The target is a phage protein with this sequence: MINIKPVIFKELQKVADNVTDTYPSDWENVPVVIFLEEQNKPGEWFDDQEKKSHIRYKVDIFDKDSTSDLAVKINEIFASLGLRRTDCQDVPDPSHLRHKLMRFEGIVDLNSQLVYQYRMEN

The starting binder is an antibody Fv, with its heavy chain (HC) and light chain (LC) each numbered sequentially: VH: QVQLVQSGAEVKKPGSSVKVSCKASGYTFTKHRIDWVRQAPGQGLEWIGVISYLYDYTAYNQKFKGRATITADKSTSTAYMELSSLRSEDTAVYYCAREVKAKSASTFVLDVWGQGTLVTVSS VL: QIQLTQSPSSLSASVGDRVTITCSASSSISDVYWYQQKPGKAPKAWIYKTSNLLSGVPSRFSGSGSGTDYTLTISSLQPEDFATYYCQQEKPFLSTFGGGTKVEIK

Structure prediction before any mutation:
């Protein structure tokens, strides 16, 4: 298992000033980008050691204005990290903020710490 | 004024360890990552690793994994780099450097460097 | 791990010359960063994200490139530009430097 959160955080900081992995107590600092690791599970083993991990991240964008331009930038970040977008949708939010939800998935090689693009081998 | 001040030069024997300190001042220590870079005499720059305080996270150049240890003491605003099993090819100037977000381009650069610490490994 | 190869390793030039330094990556990268180092001194950040000059860097410096091939250009070399220039790529927590290009007086 590998902790990739610091990598995600550093890259997201490049496109937003307010990035966190916890819900903020103060919603005045928008846009806010909240990222969550939804899944980190073993994908491949060799000599009884985990060699690859399947990871999935959820990203929530909250803003008073449009979230769409920031969503494009966030997609480019995850693509450069080898994580494939599997979801992107506007979500109604009772706070009257605009809310975009995105999901990204990939496989991390634990030896190289490289993230593989998710491959459709059909 | 943002400043990184490193410990003094050291002479070491092969097989021993060295621990270089890097004391930060003039900024909030925990808001910035510290990178370690070395330069052997007459040679280029070689990245050793980095410490991120927000997630208590360290990363290393694979060449140094198992020999290098980067730590920090938040109470004294000091980062440390320890290199074990020293060899003559580890003779170099060792630098710490601060990462900062460049305002206009959404990226990080190494803006402030320590003065460097010469570590000489001789038999 | 991505390797950066700088060319040339050294060059001699006269004041006023146009100087071009190249940095080639072993695989495609998004951007390079350039550092200037004078003897006995720590490196200085010079160009970030391929083409953006750090504050205080003279406009005679420029950077360009994409994919695997990047350049640093000095349009009219000045005496204070004699130094070694390093390119760097920065993948998250996996940084590498080029071997350096030393610019000397002819």
């Amino acid at each position: 298992m590998i902790n990739i959160k610091p990598v995600i955080f550093k890259e997201l900081q490049k496109v937003a000033d307010n990035v966190t992995d916890t819900y903020p107590s103060d919603w005045e600092n928008v846009p806010v980008v909240i990222f969550l690791e939804e899944q980190n599970k073993p994908g491949e083993w060799f000599d009884d050691q985990e060699k690859k991990s399947h990871i999935r991240y959820k990203v929530d964008i909250f803003d008073k204005d449009s979230t769409s331009d920031l969503a494009v930038k966030i997609n480019e970040i995850f693509a450069s990290l080898g994580l494939r977008r599997t979801d992107c949708q506007d979500v109604p939010d009772p706070s009257h903020l605009r809310h975009k939800l995105m999901r990204f998935e990939g496989i991390v090689d634990l030896n190289s710490q490289l993230v593989y693009q998710y491959r459709m081998e059909n | 004024q943002v400043q990184l001040v490193q410990s003094g030069a050291e002479v070491k024997k092969p097989g021993s360890s060295v621990k270089v300190s890097c004391k930060a001042s003039g900024y909030t220590f925990t808001k910035h990552r510290i990178d370690w870079v070395r330069q052997a005499p007459g040679q280029g720059l070689e990245w050793i690793g980095v410490i991120s305080y927000l997630y208590d996270y360290t990363a290393y150049n694979q060449k140094f994994k198992g020999r290098a240890t980067i730590t920090a003491d938040k109470s004294t605003s000091t980062a440390y780099m320890e290199l074990s099993s020293l060899r003559s090819e580890d003779t170099a100037v060792y630098y710490c450097a601060r990462e900062v977000k460049a305002k206009s381009a959404s990226t990080f650069v190494l803006d402030v460097w320590g003065q460097g610490t010469l570590v000489t490994v001789s038999s | 791990q991505i390797q950066l190869t700088q060319s040339p390793s050294s060059l001699s030039a006269s004041v006023g010359d146009r100087v071009t330094i190249t940095c080639s990556a072993s695989s495609s990268i998004s951007d390079v960063y350039w550092y200037q180092q004078k003897p006995g001194k720590a490196p200085k950040a010079w160009i970030y994200k391929t083409s953006n000059l750090l504050s205080g860097v003279p406009s005679r410096f420029s950077g360009s490139g994409s994919g695997t091939d990047y350049t640093l250009t000095i349009s009219s070399l000045q005496p204070e530009d004699f130094a070694t220039y390093y390119c760097q790529q920065e993948k998250p927590f996996l940084s590498t430097f080029g071997g350096g290009t030393k610019v000397e007086i002819k």

All structures and outcomes described here are computed predictions, plausible but not confirmed by measurement.

## Design 1: HC Thr107

The first mutation puts tyrosine in place of HC Thr107, a CDR-H3 residue that only grazes target Lys14. It is predicted to diminish binding relative to the starting design. The modelled complex is too uncertain to show new contacts, but a large ring may be hard to fit at this point in the loop. Threonine stays.

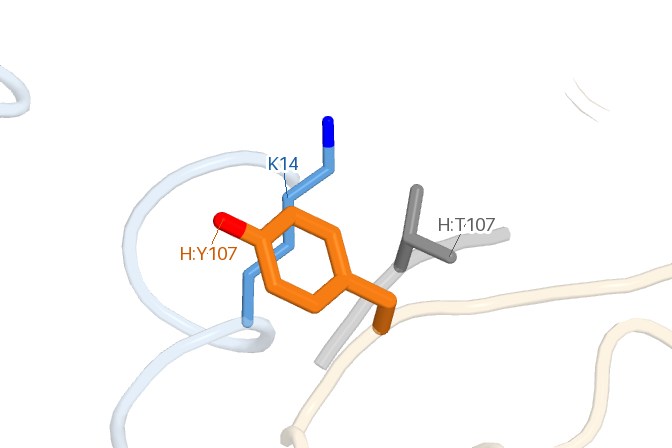
Tyrosine (orange) in place of HC Thr107 (gray), with target Lys14 (blue). Each close-up shows one of several predicted models, with close polar atoms joined by dashes; some don't hold up in repeat predictions, and the text doesn't count them.

## Design 2: LC Phe93

In CDR-L3, tryptophan goes in place of LC Phe93, which rests against target Pro6, Val7 and Lys10. The mutation is predicted to diminish binding and is dropped. No reliable placement of the binder emerges, so crowding by the larger double ring is only a possible explanation.

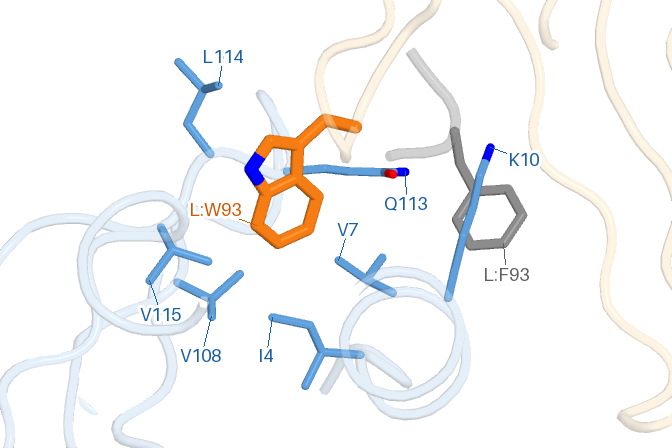
Tryptophan in place of LC Phe93, overlaid on the earlier design's pose, with target residues including Ile4, Val7 and Lys10.

## Design 3: LC Phe93

This design has tyrosine in place of LC Phe93, adding a hydroxyl to the ring that meets target Pro6, Val7 and Lys10. Predicted binding is about the same. Tyrosine keeps those contacts and forms a hydrogen bond to the Pro6 backbone, which may only repay the cost of taking the hydroxyl out of water. Phenylalanine is retained.

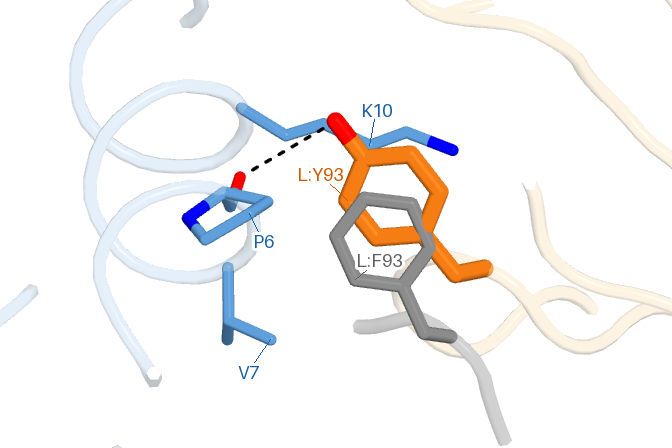
Tyrosine in place of LC Phe93, with target Pro6, Val7 and Lys10.

## Design 4: HC Thr107 and LC Glu90

Tyrosine in place of HC Thr107 is now paired with threonine in place of LC Glu90. Thr107 brushes target Lys14, while Glu90, in CDR-L3, forms salt bridges with target Lys10 and Lys14 and lies near the similarly charged Glu11. Together the mutations are predicted to diminish binding, and neither is kept. The new contacts are uncertain. Losing the salt bridges could be costly, but the tyrosine is unfavorable alone, so the threonine's share is unknown.

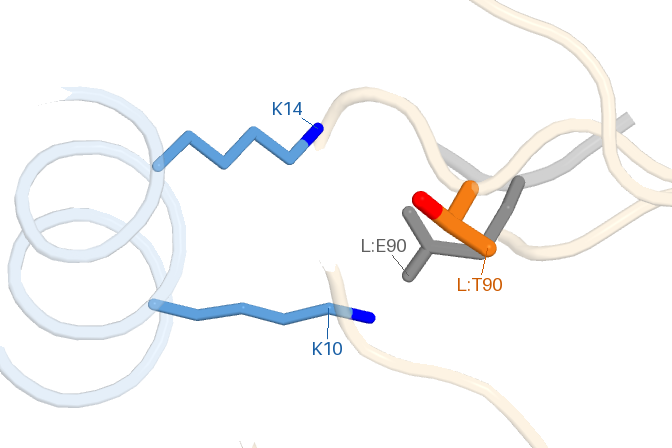
Threonine in place of LC Glu90, with target Lys10 and Lys14.

## Design 5: HC Tyr55 and HC Thr107

Here arginine stands in place of HC Tyr55, and alanine in place of HC Thr107. The CDR-H2 tyrosine lies against target Pro6, Phe9, Asp21 and Phe35, and the threonine just reaches target Lys14. The pair is predicted to leave binding essentially unchanged.

Arg55 forms a salt bridge with target Asp21, Ala107 makes no lasting contact, and HC Tyr57 now touches target Lys5. These gains may roughly offset the lost aromatic packing. Neither mutation is carried forward.

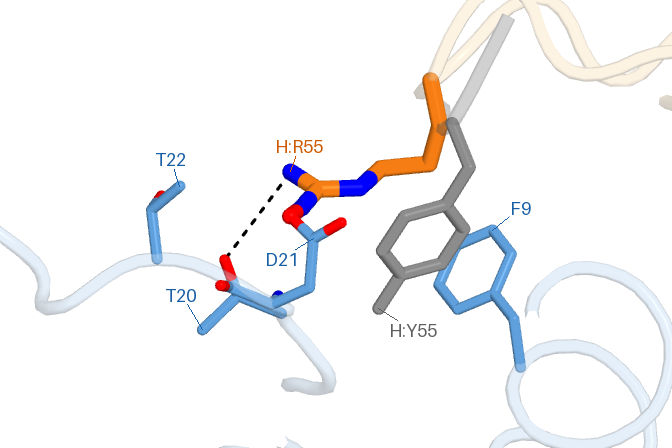
Arginine in place of HC Tyr55, with the old binder overlaid on the new pose beside target Phe9, Thr20, Asp21 and Thr22.

## Design 6: HC Ser106

Tyrosine is tried in place of HC Ser106, a CDR-H3 residue that sits against target Lys14 and hydrogen bonds to its backbone. Binding is predicted to diminish, so serine stays. There is no dependable picture of the complex, though such a close approach to the target backbone plausibly suits a small residue.

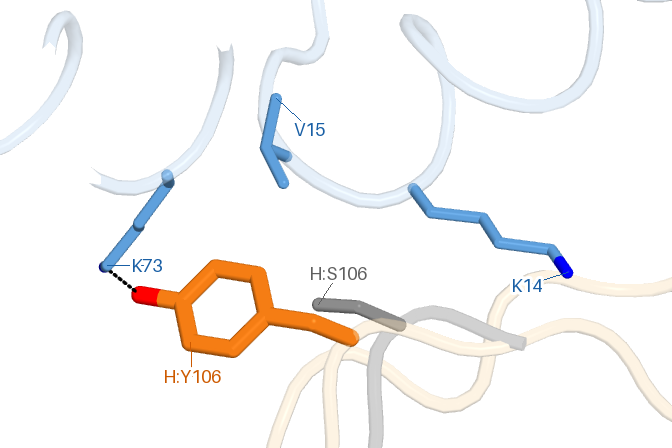
Tyrosine in place of HC Ser106, with target Lys14, Val15 and Lys73.

## Design 7: LC Phe93

Leucine in place of LC Phe93 removes the aromatic ring that touches target Pro6, Val7 and Lys10. This makes little difference to predicted binding. The binder shifts, and leucine contacts Pro6 and Val7 but not Lys10. A smaller hydrophobic side chain seems sufficient for this nonpolar patch, but the starting sequence remains the best design so far.

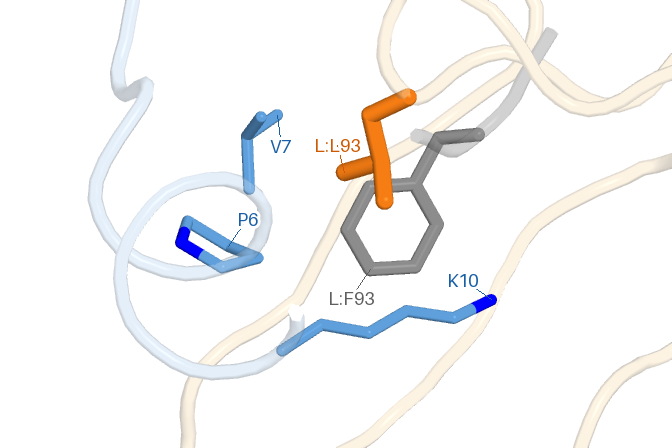
Leucine in place of LC Phe93, with target Pro6, Val7 and Lys10.

## Design 8: HC Tyr57 and HC Ser106

This design combines arginine in place of HC Tyr57 with aspartate in place of HC Ser106. Tyr57, in CDR-H2, leans on target Pro6, and Ser106 hydrogen bonds to the backbone of target Lys14. The combination is predicted to diminish binding and is set aside. Its contacts cannot be assigned reliably. Arginine may cover proline less well than a ring does, or aspartate may sit poorly near backbone oxygens, but the effects cannot be separated.

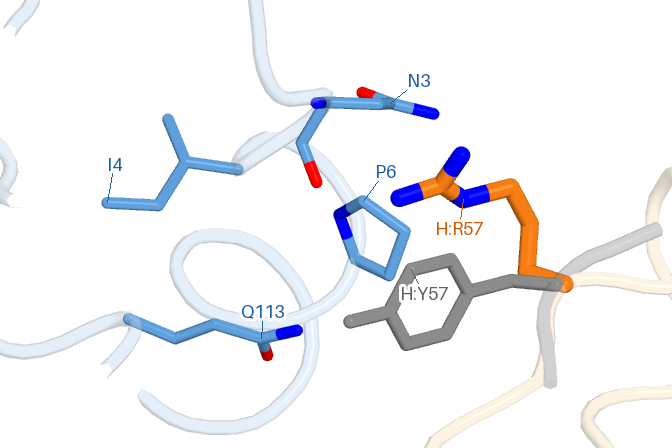
Arginine in place of HC Tyr57, overlaid on the earlier design's pose, with target Asn3, Ile4, Pro6 and Gln113.

## Design 9: HC Phe108

Histidine goes in place of HC Phe108, whose ring extends from CDR-H3 onto Lys10, Gln13 and Lys14 of a target helix. The prediction is diminished binding, and phenylalanine stays. The binder's position is unresolved, but the smaller, more polar histidine is probably a poorer partner for the hydrocarbon stems of those long side chains.

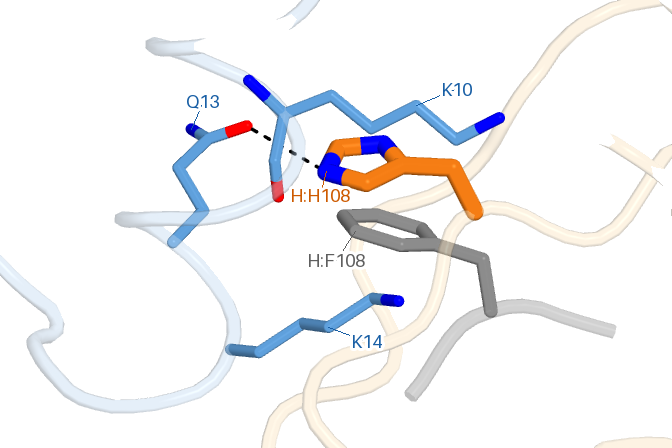
Histidine in place of HC Phe108, with target Lys10, Gln13 and Lys14.

## Design 10: HC Lys101 and HC Phe108

Within CDR-H3, valine in place of HC Lys101 accompanies alanine in place of HC Phe108. Lys101 touches target Gln13, hydrogen bonds to its backbone and forms a salt bridge with target Asp17. Phe108 covers target Lys10, Gln13 and Lys14. These mutations are predicted to diminish binding, and both are discarded.

No trustworthy structure results. Valine cannot make the lysine's polar bonds and alanine cannot fill the ring's space, so either or both may be responsible.

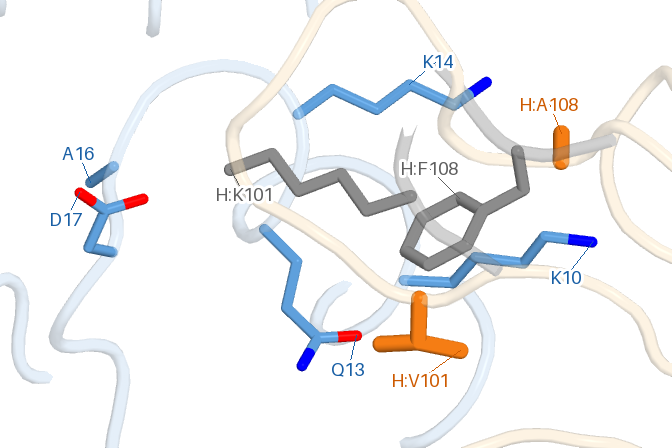
Valine in place of HC Lys101 and alanine in place of HC Phe108, overlaid on the earlier design's pose, with target Lys10, Gln13, Lys14, Ala16 and Asp17.

## Design 11: HC Thr107

Proline is tried in place of HC Thr107, the residue in light contact with target Lys14. It is predicted to boost binding, making this the best design so far.

Proline itself still only grazes Lys14, but the binder shifts and neighboring residues gain contacts. HC Lys101 hydrogen bonds to the backbone of target Ala16, HC Ser104 hydrogen bonds to target Asp17, and HC Ala105 rests on target Val15. Because proline restricts the backbone, it probably holds CDR-H3 in a shape that fits the end of the target helix and the loop beyond.

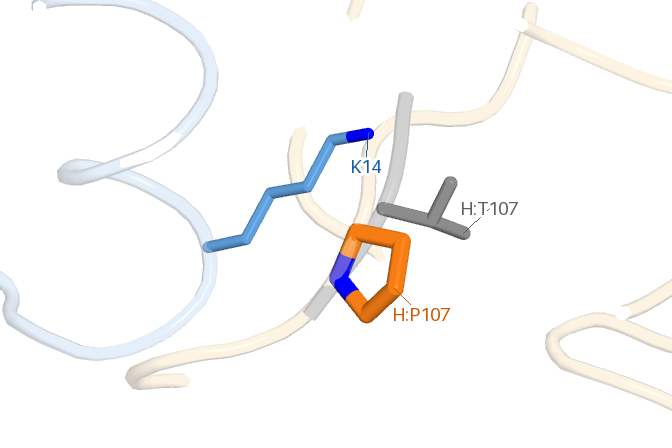
Proline in place of HC Thr107, with target Lys14.

## Design 12: HC Tyr55 and LC Phe93

With HC Pro107 retained, this design adds aspartate in place of HC Tyr55 and leucine in place of LC Phe93. In the current arrangement, Tyr55 touches target Lys5, Pro6 and Phe9, and Phe93 touches target Pro6, Val7 and Lys10. A boost in binding is predicted, and both mutations join the best design so far.

The binder moves again. Asp55 hydrogen bonds to target Asn3, while Leu93 keeps the phenylalanine's partners. HC Tyr53 now meets target Phe9 and hydrogen bonds to target Gln13, and HC Leu54 reaches target Lys5. Smaller side chains may let CDR-H2 settle more snugly against the helix. Leucine alone is neutral in design 7, but that design lacks the proline, so neither mutation can take sole credit.

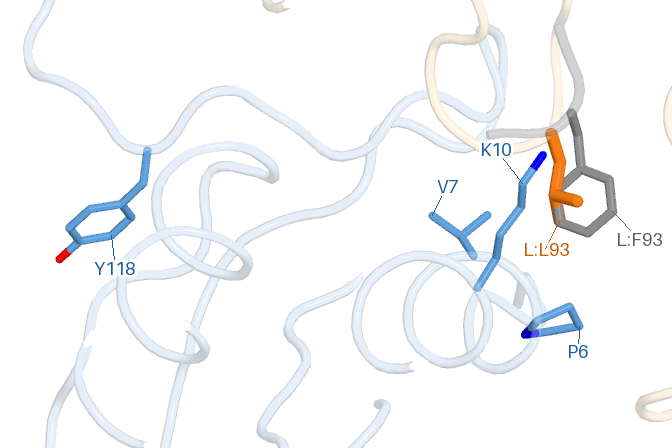
Leucine in place of LC Phe93, with target Pro6, Val7, Lys10 and Tyr118.

## Design 13: LC Pro92

Asparagine goes in place of LC Pro92, a CDR-L3 residue lying against target Val7 and Glu11. This mutation is predicted to boost binding and is carried forward. Asn92 touches only Val7, while LC Glu90 gains packing against target Lys10. A freer backbone may help Glu90 approach, though the contacts do not fully explain the gain.

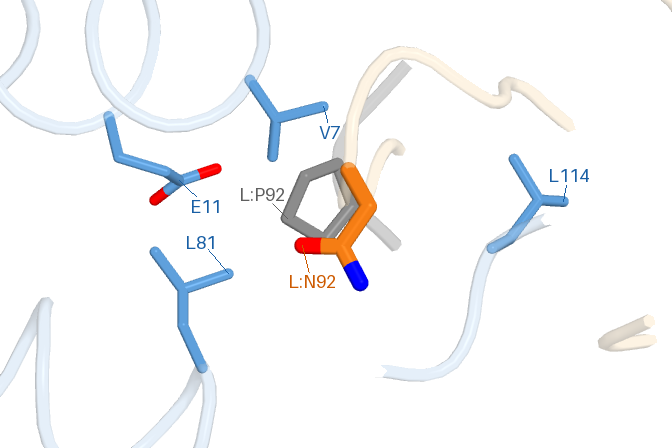
Asparagine in place of LC Pro92, with target Val7, Glu11, Leu81 and Leu114.

## Design 14: HC Pro107

This design puts lysine in place of HC Pro107, which by now sits against target Lys14. Compared with the best design so far, binding is predicted to diminish sharply.

Lys107 finds no stable partner, and the losses spread along the loop. HC Lys101 stops packing against target Gln13, HC Ser104 loses its hydrogen bond to target Asp17, and HC Ser106 loses its backbone hydrogen bond with target Lys14. This supports the idea that proline organizes CDR-H3, and positive charge near Lys14 may add to the penalty. Proline stays.

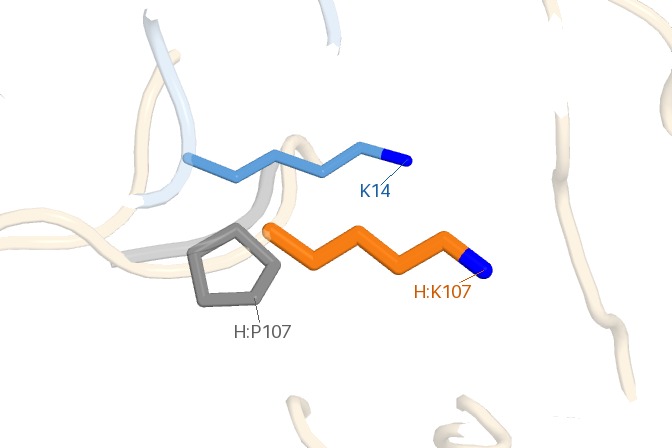
Lysine in place of HC Pro107, with target Lys14.

## What the predictions favor

Design 13 is the best overall, with a confidently modelled interface and a large predicted boost in binding over the start. It carries aspartate in place of HC Tyr55, proline in place of HC Thr107, asparagine in place of LC Pro92 and leucine in place of LC Phe93.

Its sequence is: VH: QVQLVQSGAEVKKPGSSVKVSCKASGYTFTKHRIDWVRQAPGQGLEWIGVISYLDDYTAYNQKFKGRATITADKSTSTAYMELSSLRSEDTAVYYCAREVKAKSASPFVLDVWGQGTLVTVSS VL: QIQLTQSPSSLSASVGDRVTITCSASSSISDVYWYQQKPGKAPKAWIYKTSNLLSGVPSRFSGSGSGTDYTLTISSLQPEDFATYYCQQEKNLLSTFGGGTKVEIK

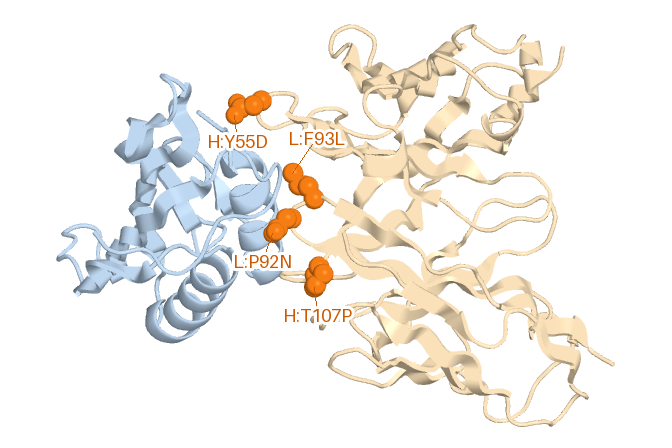
The whole final complex, with the target in pale blue, the binder in pale orange and side chains that differ from the start as orange spheres.

The predictions favor a binder that matches both the charged and the nonpolar parts of the target helix running from Lys5 to Val15. Acidic side chains meet its lysines, with HC Glu99 pairing with Lys10 and LC Glu90 with Lys10 and Lys14, while a nonpolar ring at HC 108 covers their stems. Just past the helix, HC Lys101 supplies a positive charge for target Asp17. Proline is preferred at HC 107, apparently because it positions its neighbors, including a small serine at HC 106.

Toward the other end, target Pro6, Val7 and Phe9 suit hydrophobic contact from HC Tyr53, Leu54 and Tyr57, and from leucine or a single ring at LC 93. Small polar residues are favored at LC 92 and, at least alongside LC Leu93, at HC 55.

The predictions argue against tyrosine at HC 106 or 107, tryptophan at LC 93, histidine at HC 108 and, especially, lysine in place of HC Pro107.